Q: What chemical problem does this site pose for a binder?

A: The target, a diadenosine tetraphosphate hydrolase from Planctomycetota, presents helices and loops where positive and negative side chains sit close together. A binder must complement that mixture while paying to strip water from it. Every structure and binding effect here is computed, not measured.

Q: The target sequence is: MTSACGVCAIHENERLGELVAWESDRWILRHHAAPAPLAGWFLLDTKRHVASAADFDAHEEAEFAHVLGAAMRAIRSAVDVPRVYVILFGEGAQHVHAHLIPRDPSQSGTAAWEIADWYRAVDSGKRTAAPSHEIARAVQRVREEMRTAVKI

The starting design, an 81-residue minibinder, is: SNKERIEELLEQLKEIYEIMEEMVENGTYTIEELLKYKKEAKKIEDEAHDLYLEDPELADLQKEARAVQRKIVAIVNAKAR

The predicted pose of the binder on its target:
């Protein structure tokens, strides 16, 4: 693991627990840290410093689809959206972190390519971040949903 | 009491649902009006959830409130195209 990895640093942060909805031996499901683009925007990280899904070990590869699907269903139910988008980029942080983005078609600007730009807009201050109390609620609701969802 | 309050919130959700069903049945709605009810229902159910977190014995009432709120969301999703 490199000390320069932002995802590894997040996992070592003492405040991580406030954002974690679910955790296993190999995975962390956490809300996007402040400033967050939406309440209900989660990330699914490998615990191991793995640069790409192409580099998963056998256990990560075997588990990924099941864990991802369970997380997406939990978020969908917890925040009452018909769809959750998955974005897995790795240029800036080369540690697997899949964005799980709640898609509400009744909310303008949340279509695929539009919503992908929101976290850059929030990070730059062009868009208002999600309120902390809504983030905390989203985390609590996803925790409730995950208690019954994943058996690994 | 928290129980009396969550029962009031549940009745408010049921009233919203009945209003929205009537609006849809009669064709007397705009999507903007339905979205306003969806936002109101979210606030009401958020309060119900907070009461449940304070008093876990209210779990069944909170689940009932959630179920009604989900029906409200379903109406909006069906009409948001």
């Amino acid at each position: 693991m490199t000390s320069a990895c932002g995802v590894c640093a997040i996992h070592e942060n003492e405040r991580l627990g406030e954002l974690v909805a679910w955790e296993s031996d190999r995975w962390i499901l956490r809300h996007h840290a402040a400033p967050a683009p939406l309440a209900g925007w989660f990330l699914l990280d490998t615990k191991r410093h793995v640069a790409s899904a192409a580099d998963f070990d056998a256990h990560e590869e075997a588990e990924f689809a099941h864990v991802l699907g369970a997380a997406m269903r939990a978020i969908r139910s917890a925040v009452d959206v018909p769809r959750v988008y998955v974005i897995l980029f790795g240029e800036g942080a080369q540690h697997v972190h899949a964005h799980l983005i709640p898609r509400d078609p009744s909310q303008s600007g949340t279509a695929a390519w539009e919503i992908a730009d929101w976290y850059r807009a929030v990070d730059s201050g062009k868009r208002t971040a999600a309120p902390s109390h809504e983030i905390a609620r989203a985390v609590q609701r996803v925790r409730e949903e995950m208690r019954t969802a994943v058996k690994i | 009491s928290n129980k009396e309050r969550i029962e009031e919130l549940l009745e408010q959700l049921k009233e919203i649902y009945e209003i929205m069903e009537e609006m849809v049945e009669n064709g007397t709605y705009t999507i903007e009006e339905l979205l306003k009810y969806k936002k109101e229902a979210k606030k009401i159910e958020d309060e119900a959830h907070d009461l449940y977190l304070e008093d876990p014995e209210l779990a069944d009432l909170q689940k009932e409130a959630r179920a009604v709120q989900r029906k409200i969301v379903a109406i909006v999703n069906a009409k948001a195209r």

How do they meet?

A: The binder's second helix runs along the target's Arg137, Gln140, Arg141 and Glu144. Its third faces the target's Ser77, Ala78 and Asp80, and both reach the loop carrying Ser106. Mutations are always in the binder, and each mutant is built on the working design, the best so far.

Q: Can aspartate 46 to tyrosine, tyrosine 52 to arginine and glutamine 62 to tryptophan out-bind the starting design?

A: No, the mutant is predicted to fall short. Asp46 forms salt bridges with the target's Arg137 and Arg141, which tyrosine cannot reproduce, while the other positions only graze the target. The mutant has no reliable placement, so its contacts are unknown.

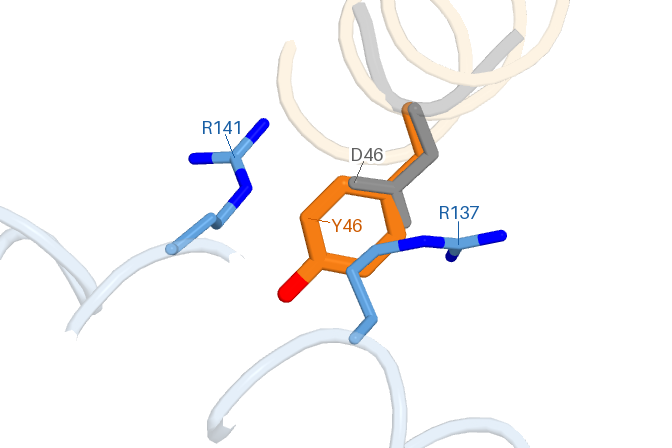
Aspartate 46 to tyrosine beside the target's Arg137 and Arg141, with old side chains gray, new ones orange and target residues blue. Each close-up shows one of several predicted models, with close polar atoms joined by dashes; the description keeps to bonds found in a majority of the models.

Q: Do glutamate 45 to aspartate and aspartate 46 to alanine weaken or strengthen association?

A: They are predicted to weaken it, leaving the binding geometry uncertain. Shortening Glu45 may pull its charge away from the target's Arg141, and alanine offers neither arginine a polar partner.

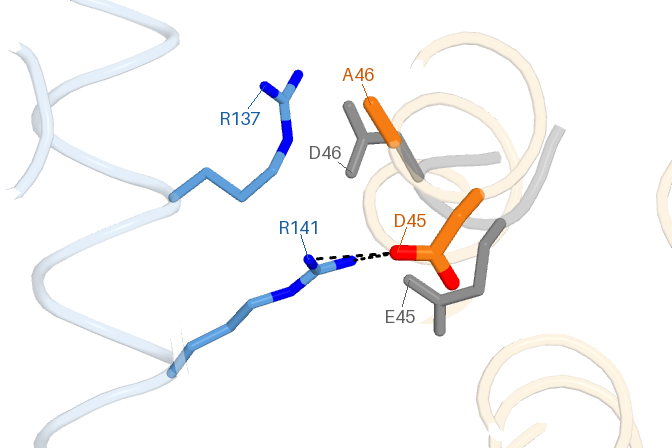
Aspartate 46 to alanine and glutamate 45 to aspartate, with the target's Arg137 and Arg141.

Q: Should I expect lysine 38 to tryptophan, aspartate 50 to methionine and leucine 53 to phenylalanine to boost binding?

A: No, expect a decline, with no dependable docking. Lys38 pairs with the target's Asp104, Asp50 pairs with its Arg137, and Leu53 rests against its Gln140. Trading those charges for hydrophobic groups may be the cost.

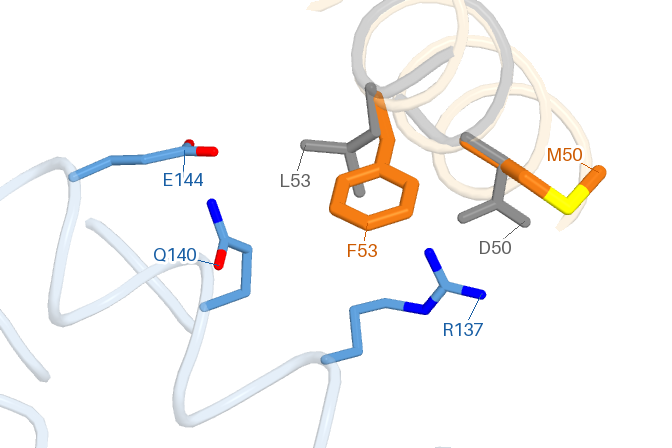
Leucine 53 to phenylalanine and aspartate 50 to methionine, overlaid on the earlier pose near the target's Arg137, Gln140 and Glu144.

Q: Can aspartate 46 to tryptophan with arginine 66 to tyrosine beat the working design?

A: No, it is predicted to trail, and its placement is unresolved. Arg66 hydrogen-bonds to the backbone of the target's Ser77 and Ala78 and pairs with its Asp80. Aromatic rings probably replace neither that network nor the salt bridges of Asp46.

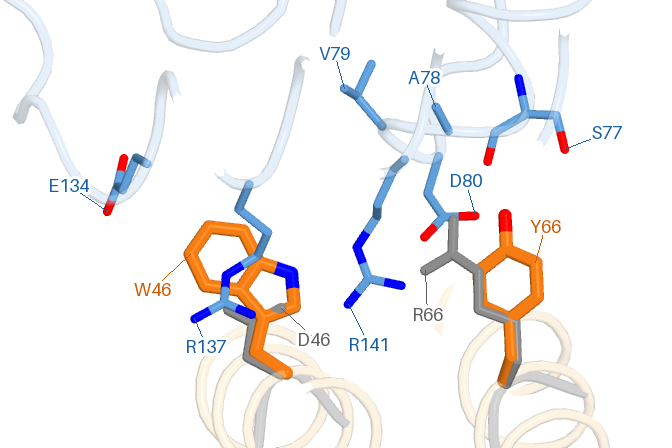
Arginine 66 to tyrosine and aspartate 46 to tryptophan, overlaid on the earlier pose near the target's Asp80, Arg137 and Arg141.

Q: Do arginine 66 to glutamate and valine 73 to aspartate loosen or tighten the association?

A: They loosen it in the prediction, and no trustworthy arrangement emerges. Both original residues contact the target's Asp80, so placing acids there plausibly creates repulsion.

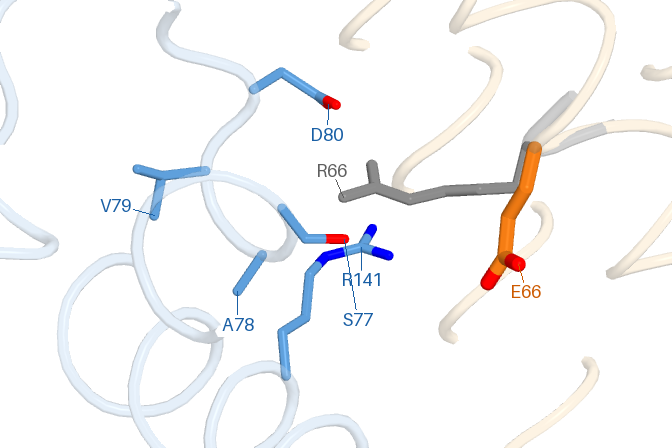
Arginine 66 to glutamate, overlaid on the earlier pose near the target's Ser77, Ala78 and Asp80.

Q: Is a boost likely from lysine 38 to leucine, glutamate 45 to alanine and tyrosine 52 to threonine?

A: No, a decline is predicted, again without a clear placement. Leucine cannot keep Lys38's bonds to the target's Asp104 and Ser106, nor alanine the salt bridge to its Arg141. Each mutation's share is unknown.

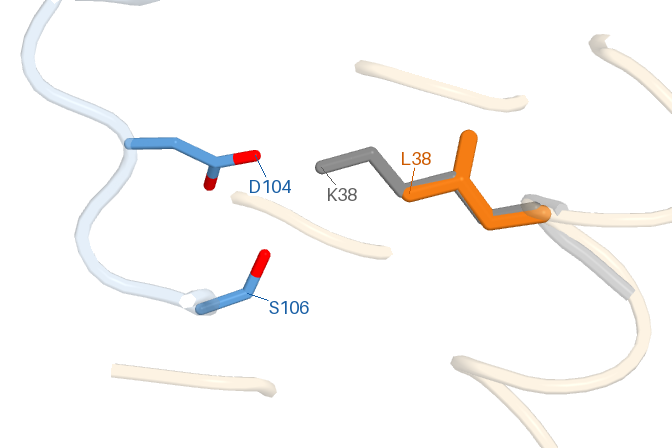
Lysine 38 to leucine, overlaid on the earlier pose beside the target's Asp104 and Ser106.

Q: Can leucine 35 to isoleucine, aspartate 46 to asparagine and arginine 70 to lysine out-bind the working design?

A: Yes, they are predicted to, and this becomes the working design. Ile35 settles against the target's Ser106, which leucine only brushed. Asn46 exchanges salt bridges for hydrogen bonds to the same arginines, suggesting that a small polar group suffices. Lys70 keeps the target's Ser77 and Asp80 but gives up Glu145. Elsewhere, the binder's Asn77 meets the target's Pro82, and its Lys42 no longer crowds Arg137's like charge. No single mutation can be credited.

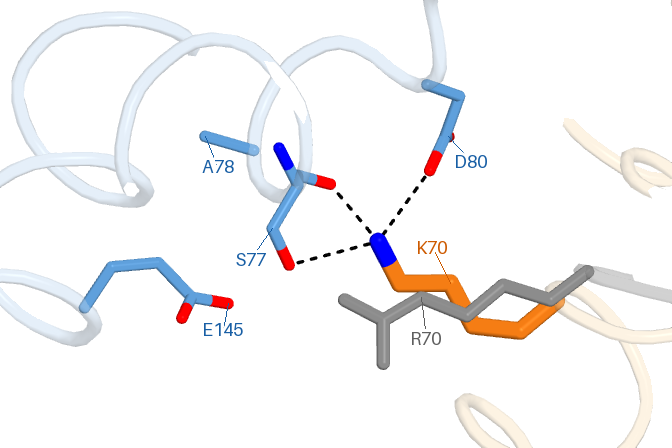
Arginine 70 to lysine, with the target's Ser77, Ala78, Asp80 and Glu145.

Q: Do isoleucine 35 to threonine, glutamate 45 to lysine and asparagine 46 to valine weaken or strengthen association?

A: They weaken it greatly in the prediction, with no credible docking. Lysine puts a positive charge where glutamate paired with the target's Arg141, and valine lacks asparagine's hydrogen-bonding amide. Both could plausibly hurt.

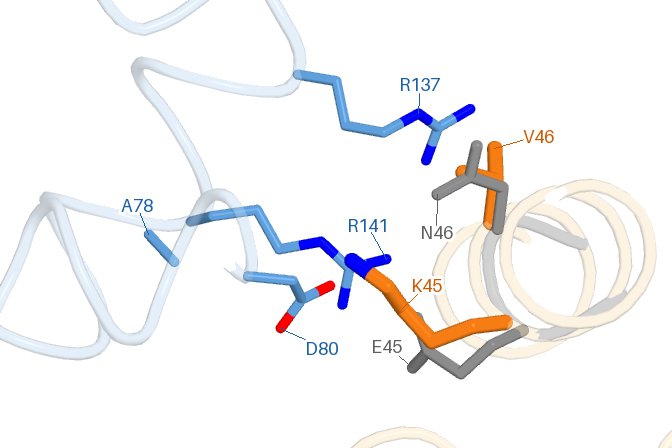
Asparagine 46 to valine and glutamate 45 to lysine, overlaid on the earlier pose near the target's Arg137 and Arg141.

Q: Should I expect histidine 49 to phenylalanine, asparagine 77 to tyrosine and alanine 80 to methionine to boost binding?

A: Yes, a large boost is predicted, and all three are carried forward. His49 touched the target's Arg141 and hydrogen-bonded to Glu144, whereas Phe49 lies across Arg137, Gln140, Arg141 and Glu144, whose carbon stems can support a ring. The binder's Tyr52 now bonds to that glutamate.

Tyr77 extends from the target's Pro82 to Pro105, hydrogen-bonding to Asp104 and the Asp80 backbone. The binder's Met80 covers the target's Pro105 and Ser106, where alanine had only slight contact. Added buried surface probably helps, though the contributions cannot be separated.

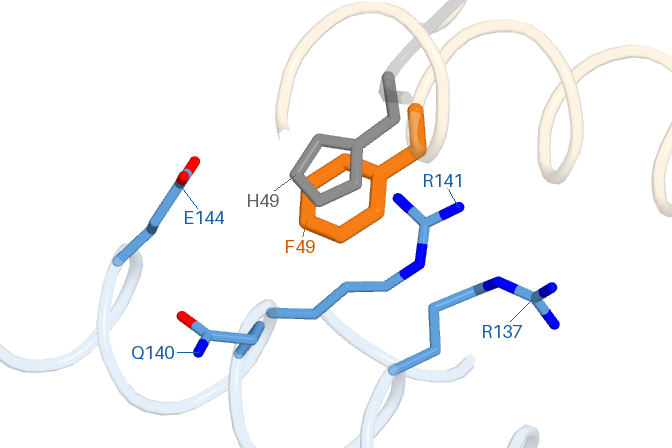
Histidine 49 to phenylalanine, with the target's Arg137, Gln140, Arg141 and Glu144.

Q: Can lysine 70 to arginine with methionine 80 to alanine out-bind the working design?

A: No, it is predicted to fall short. Arg70 regains the salt bridge to the target's Glu145, but the binder's Ala80 loses hold of Pro105 and Ser106. The extra ion pair apparently does not compensate.

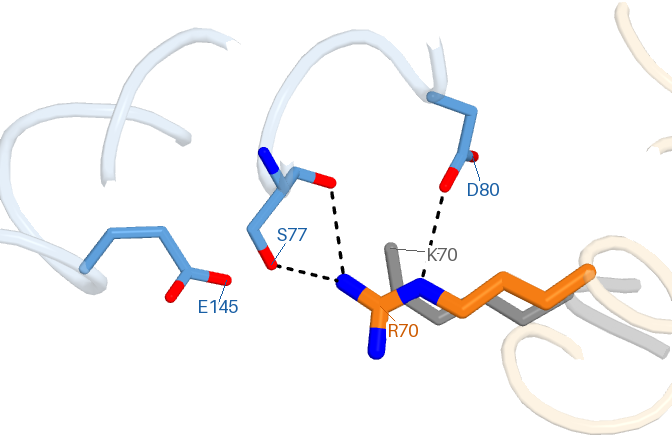
Lysine 70 to arginine, with the target's Ser77, Asp80 and Glu145.

Q: Do tyrosine 52 to tryptophan, arginine 66 to histidine and tyrosine 77 to histidine loosen or tighten the association?

A: They are predicted to loosen it sharply. Trp52 touches the target's Glu144 without hydrogen-bonding, and His66 only skims the residues arginine bonded to. His77 contacts the target's Val81 and Pro82 but loses Pro105 and tyrosine's hydrogen bonds. Both histidines seem too short.

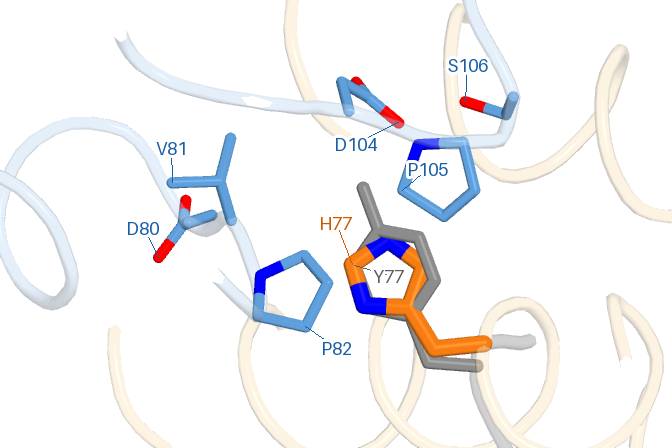
Tyrosine 77 to histidine, with the target's Asp80, Val81, Pro82, Asp104, Pro105 and Ser106.

Q: Is a boost likely from glutamate 45 to phenylalanine, arginine 66 to alanine and tyrosine 77 to tryptophan?

A: No, expect a steep decline. Phe45 leans on the target's Arg141 without a salt bridge, and Ala66 makes no lasting contact. Trp77 covers both of the target's prolines but loses tyrosine's hydrogen bonds. Bulk seems a poor substitute for these polar links.

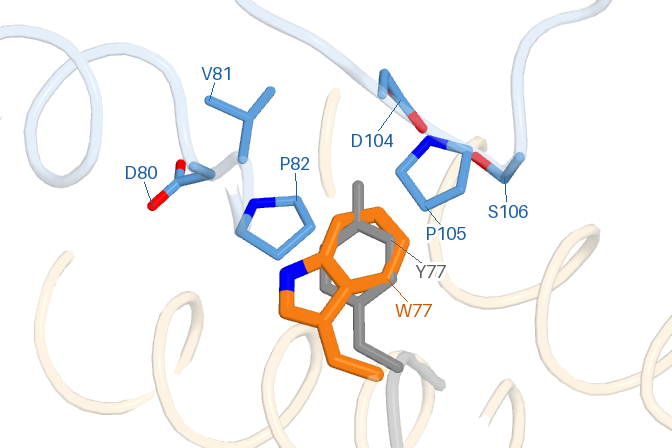
Tyrosine 77 to tryptophan, with the target's Asp80, Val81, Pro82, Asp104, Pro105 and Ser106.

Q: Can lysine 38 to histidine with asparagine 46 to threonine beat the working design?

A: No, it is predicted to fall far short. His38 loses the target's Asp104 and Ser106, and Thr46 still touches Arg137 but drops the hydrogen bond to Arg141. The binder's Gln69, Lys70 and Tyr77 also lose bonds to the target's Asp80, suggesting a wider shift.

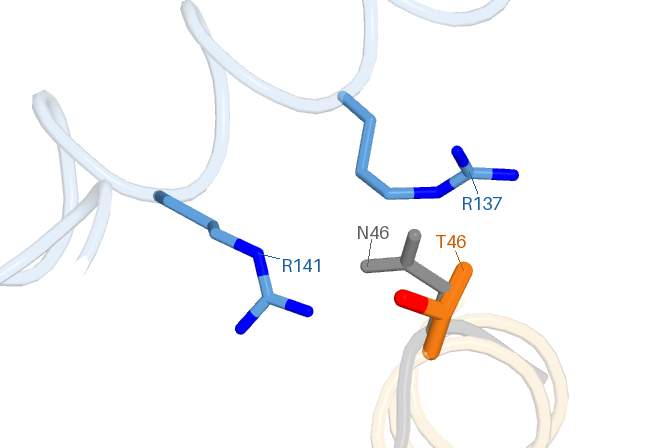
Asparagine 46 to threonine, with the target's Arg137 and Arg141.

Q: Do lysine 39 to glutamate, phenylalanine 49 to tyrosine and tyrosine 77 to asparagine weaken or strengthen association?

A: They weaken it in the prediction. Tyr49 keeps phenylalanine's contacts and adds a hydrogen bond to the target's Glu144. However, Glu39 brings a like charge near the target's Asp104, and Asn77 merely grazes Pro82, so those two look the likelier causes.

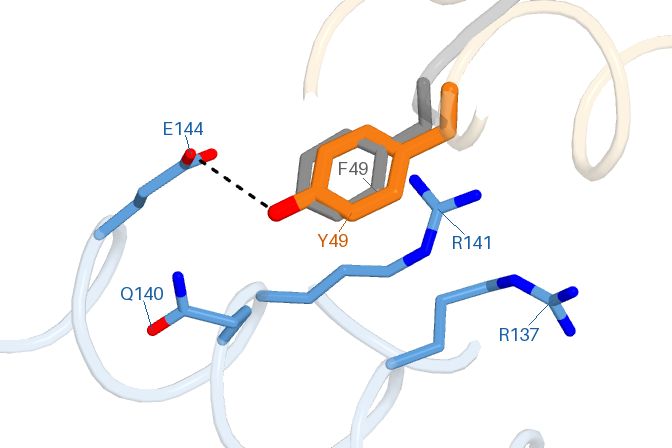
Phenylalanine 49 to tyrosine, with the target's Arg137, Gln140, Arg141 and Glu144.

Q: Should I expect leucine 51 to isoleucine and tyrosine 52 to arginine to boost binding?

A: Yes, a boost is predicted, and both join the working design. Arg52 replaces tyrosine's hydrogen bond and close fit to the target's Glu144 with a salt bridge. Position 51 stays off the interface, so arginine is the plausible, though unproven, source. It also appeared in the first mutant, where the companion mutations or different background may have masked any benefit.

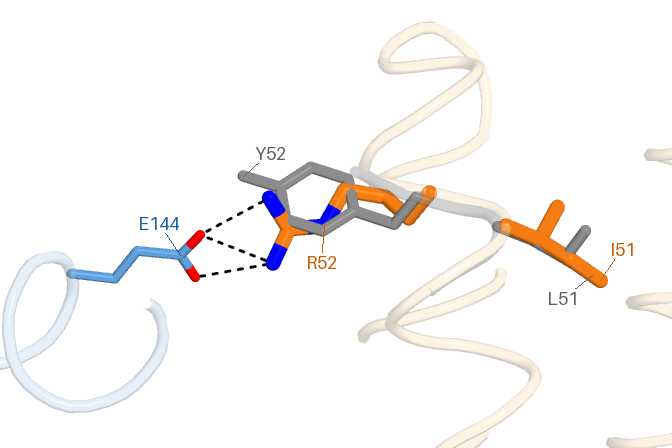
Tyrosine 52 to arginine and leucine 51 to isoleucine, with the target's Glu144.

Q: Can isoleucine 35 to tyrosine, phenylalanine 49 to tryptophan and lysine 70 to arginine out-bind the working design?

A: No, they are predicted to trail badly. Tyr35 adds contact with the target's Pro105, Trp49 adds a hydrogen bond to Gln140, and Arg70 pairs with Glu145 instead of Asp80. Meanwhile the binder's Lys38, Arg66 and Tyr77 lose hydrogen bonds, so the larger side chains may disturb the fit.

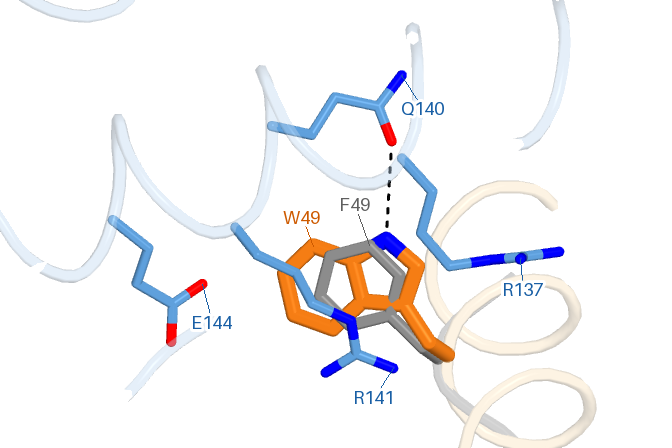
Phenylalanine 49 to tryptophan, with the target's Arg137, Gln140, Arg141 and Glu144.

Q: Do lysine 36 to alanine, lysine 39 to asparagine and glutamine 69 to leucine weaken or strengthen association?

A: Neither, by the prediction, so the working design stays. Positions 36 and 39 remain out of contact. Leu69 gives up glutamine's hydrogen bond to the target's Asp80, and Tyr77 loses its backbone bond there, perhaps offset by a new one from the binder's Lys42 to the target's Val79 backbone.

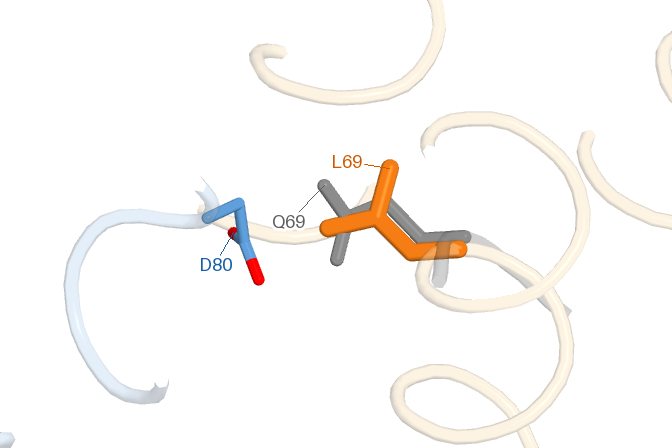
Glutamine 69 to leucine, with the target's Asp80.

Q: Which design comes out best overall?

A: The one carrying Ile35, Asn46, Phe49, Ile51, Arg52, Lys70, Tyr77 and Met80. It is predicted to bind far better than the start, with a confidently modelled interface.

Its sequence is: SNKERIEELLEQLKEIYEIMEEMVENGTYTIEELIKYKKEAKKIENEAFDIRLEDPELADLQKEARAVQKKIVAIVYAKMR

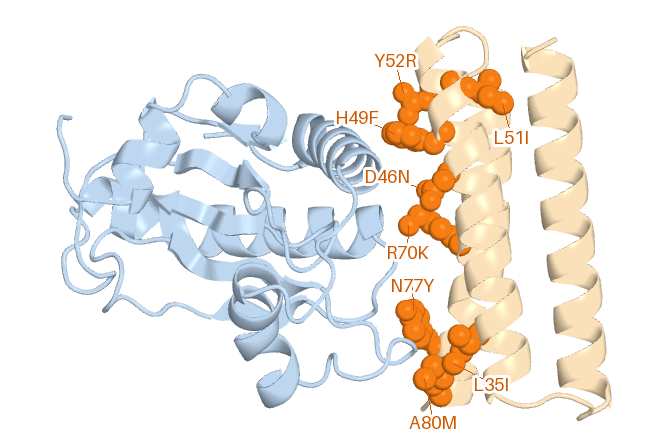
The final complex, with the target pale blue, the binder pale orange and side chains that differ from the start as orange spheres.

Q: What does this target want from a binder?

A: The predictions favor matched charges around well-fitted hydrophobic contacts, although every mutation was assessed in company. On the second helix, they favor Glu45 and Asp50 facing the target's arginines, a small hydrogen-bonding Asn46, and Phe49 lying across their stems. Lys38 and Arg52 answer the target's Asp104 and Glu144.

On the third helix, they favor Arg66 and Lys70 reaching the target's Ser77 and Asp80. Tyr77 supplies a ring for the target's prolines along with hydrogen bonds, while the binder's Met80 and Ile35 cover the Ser106 loop.

They disfavor acids facing the target's Asp80 or Asp104, a positive charge at binder position 45, hydrophobic replacements at 38 or 46, and shorter side chains at 66, 77 or 80. Extra bulk or an added bond is unlikely to pay if it disrupts the surrounding polar network.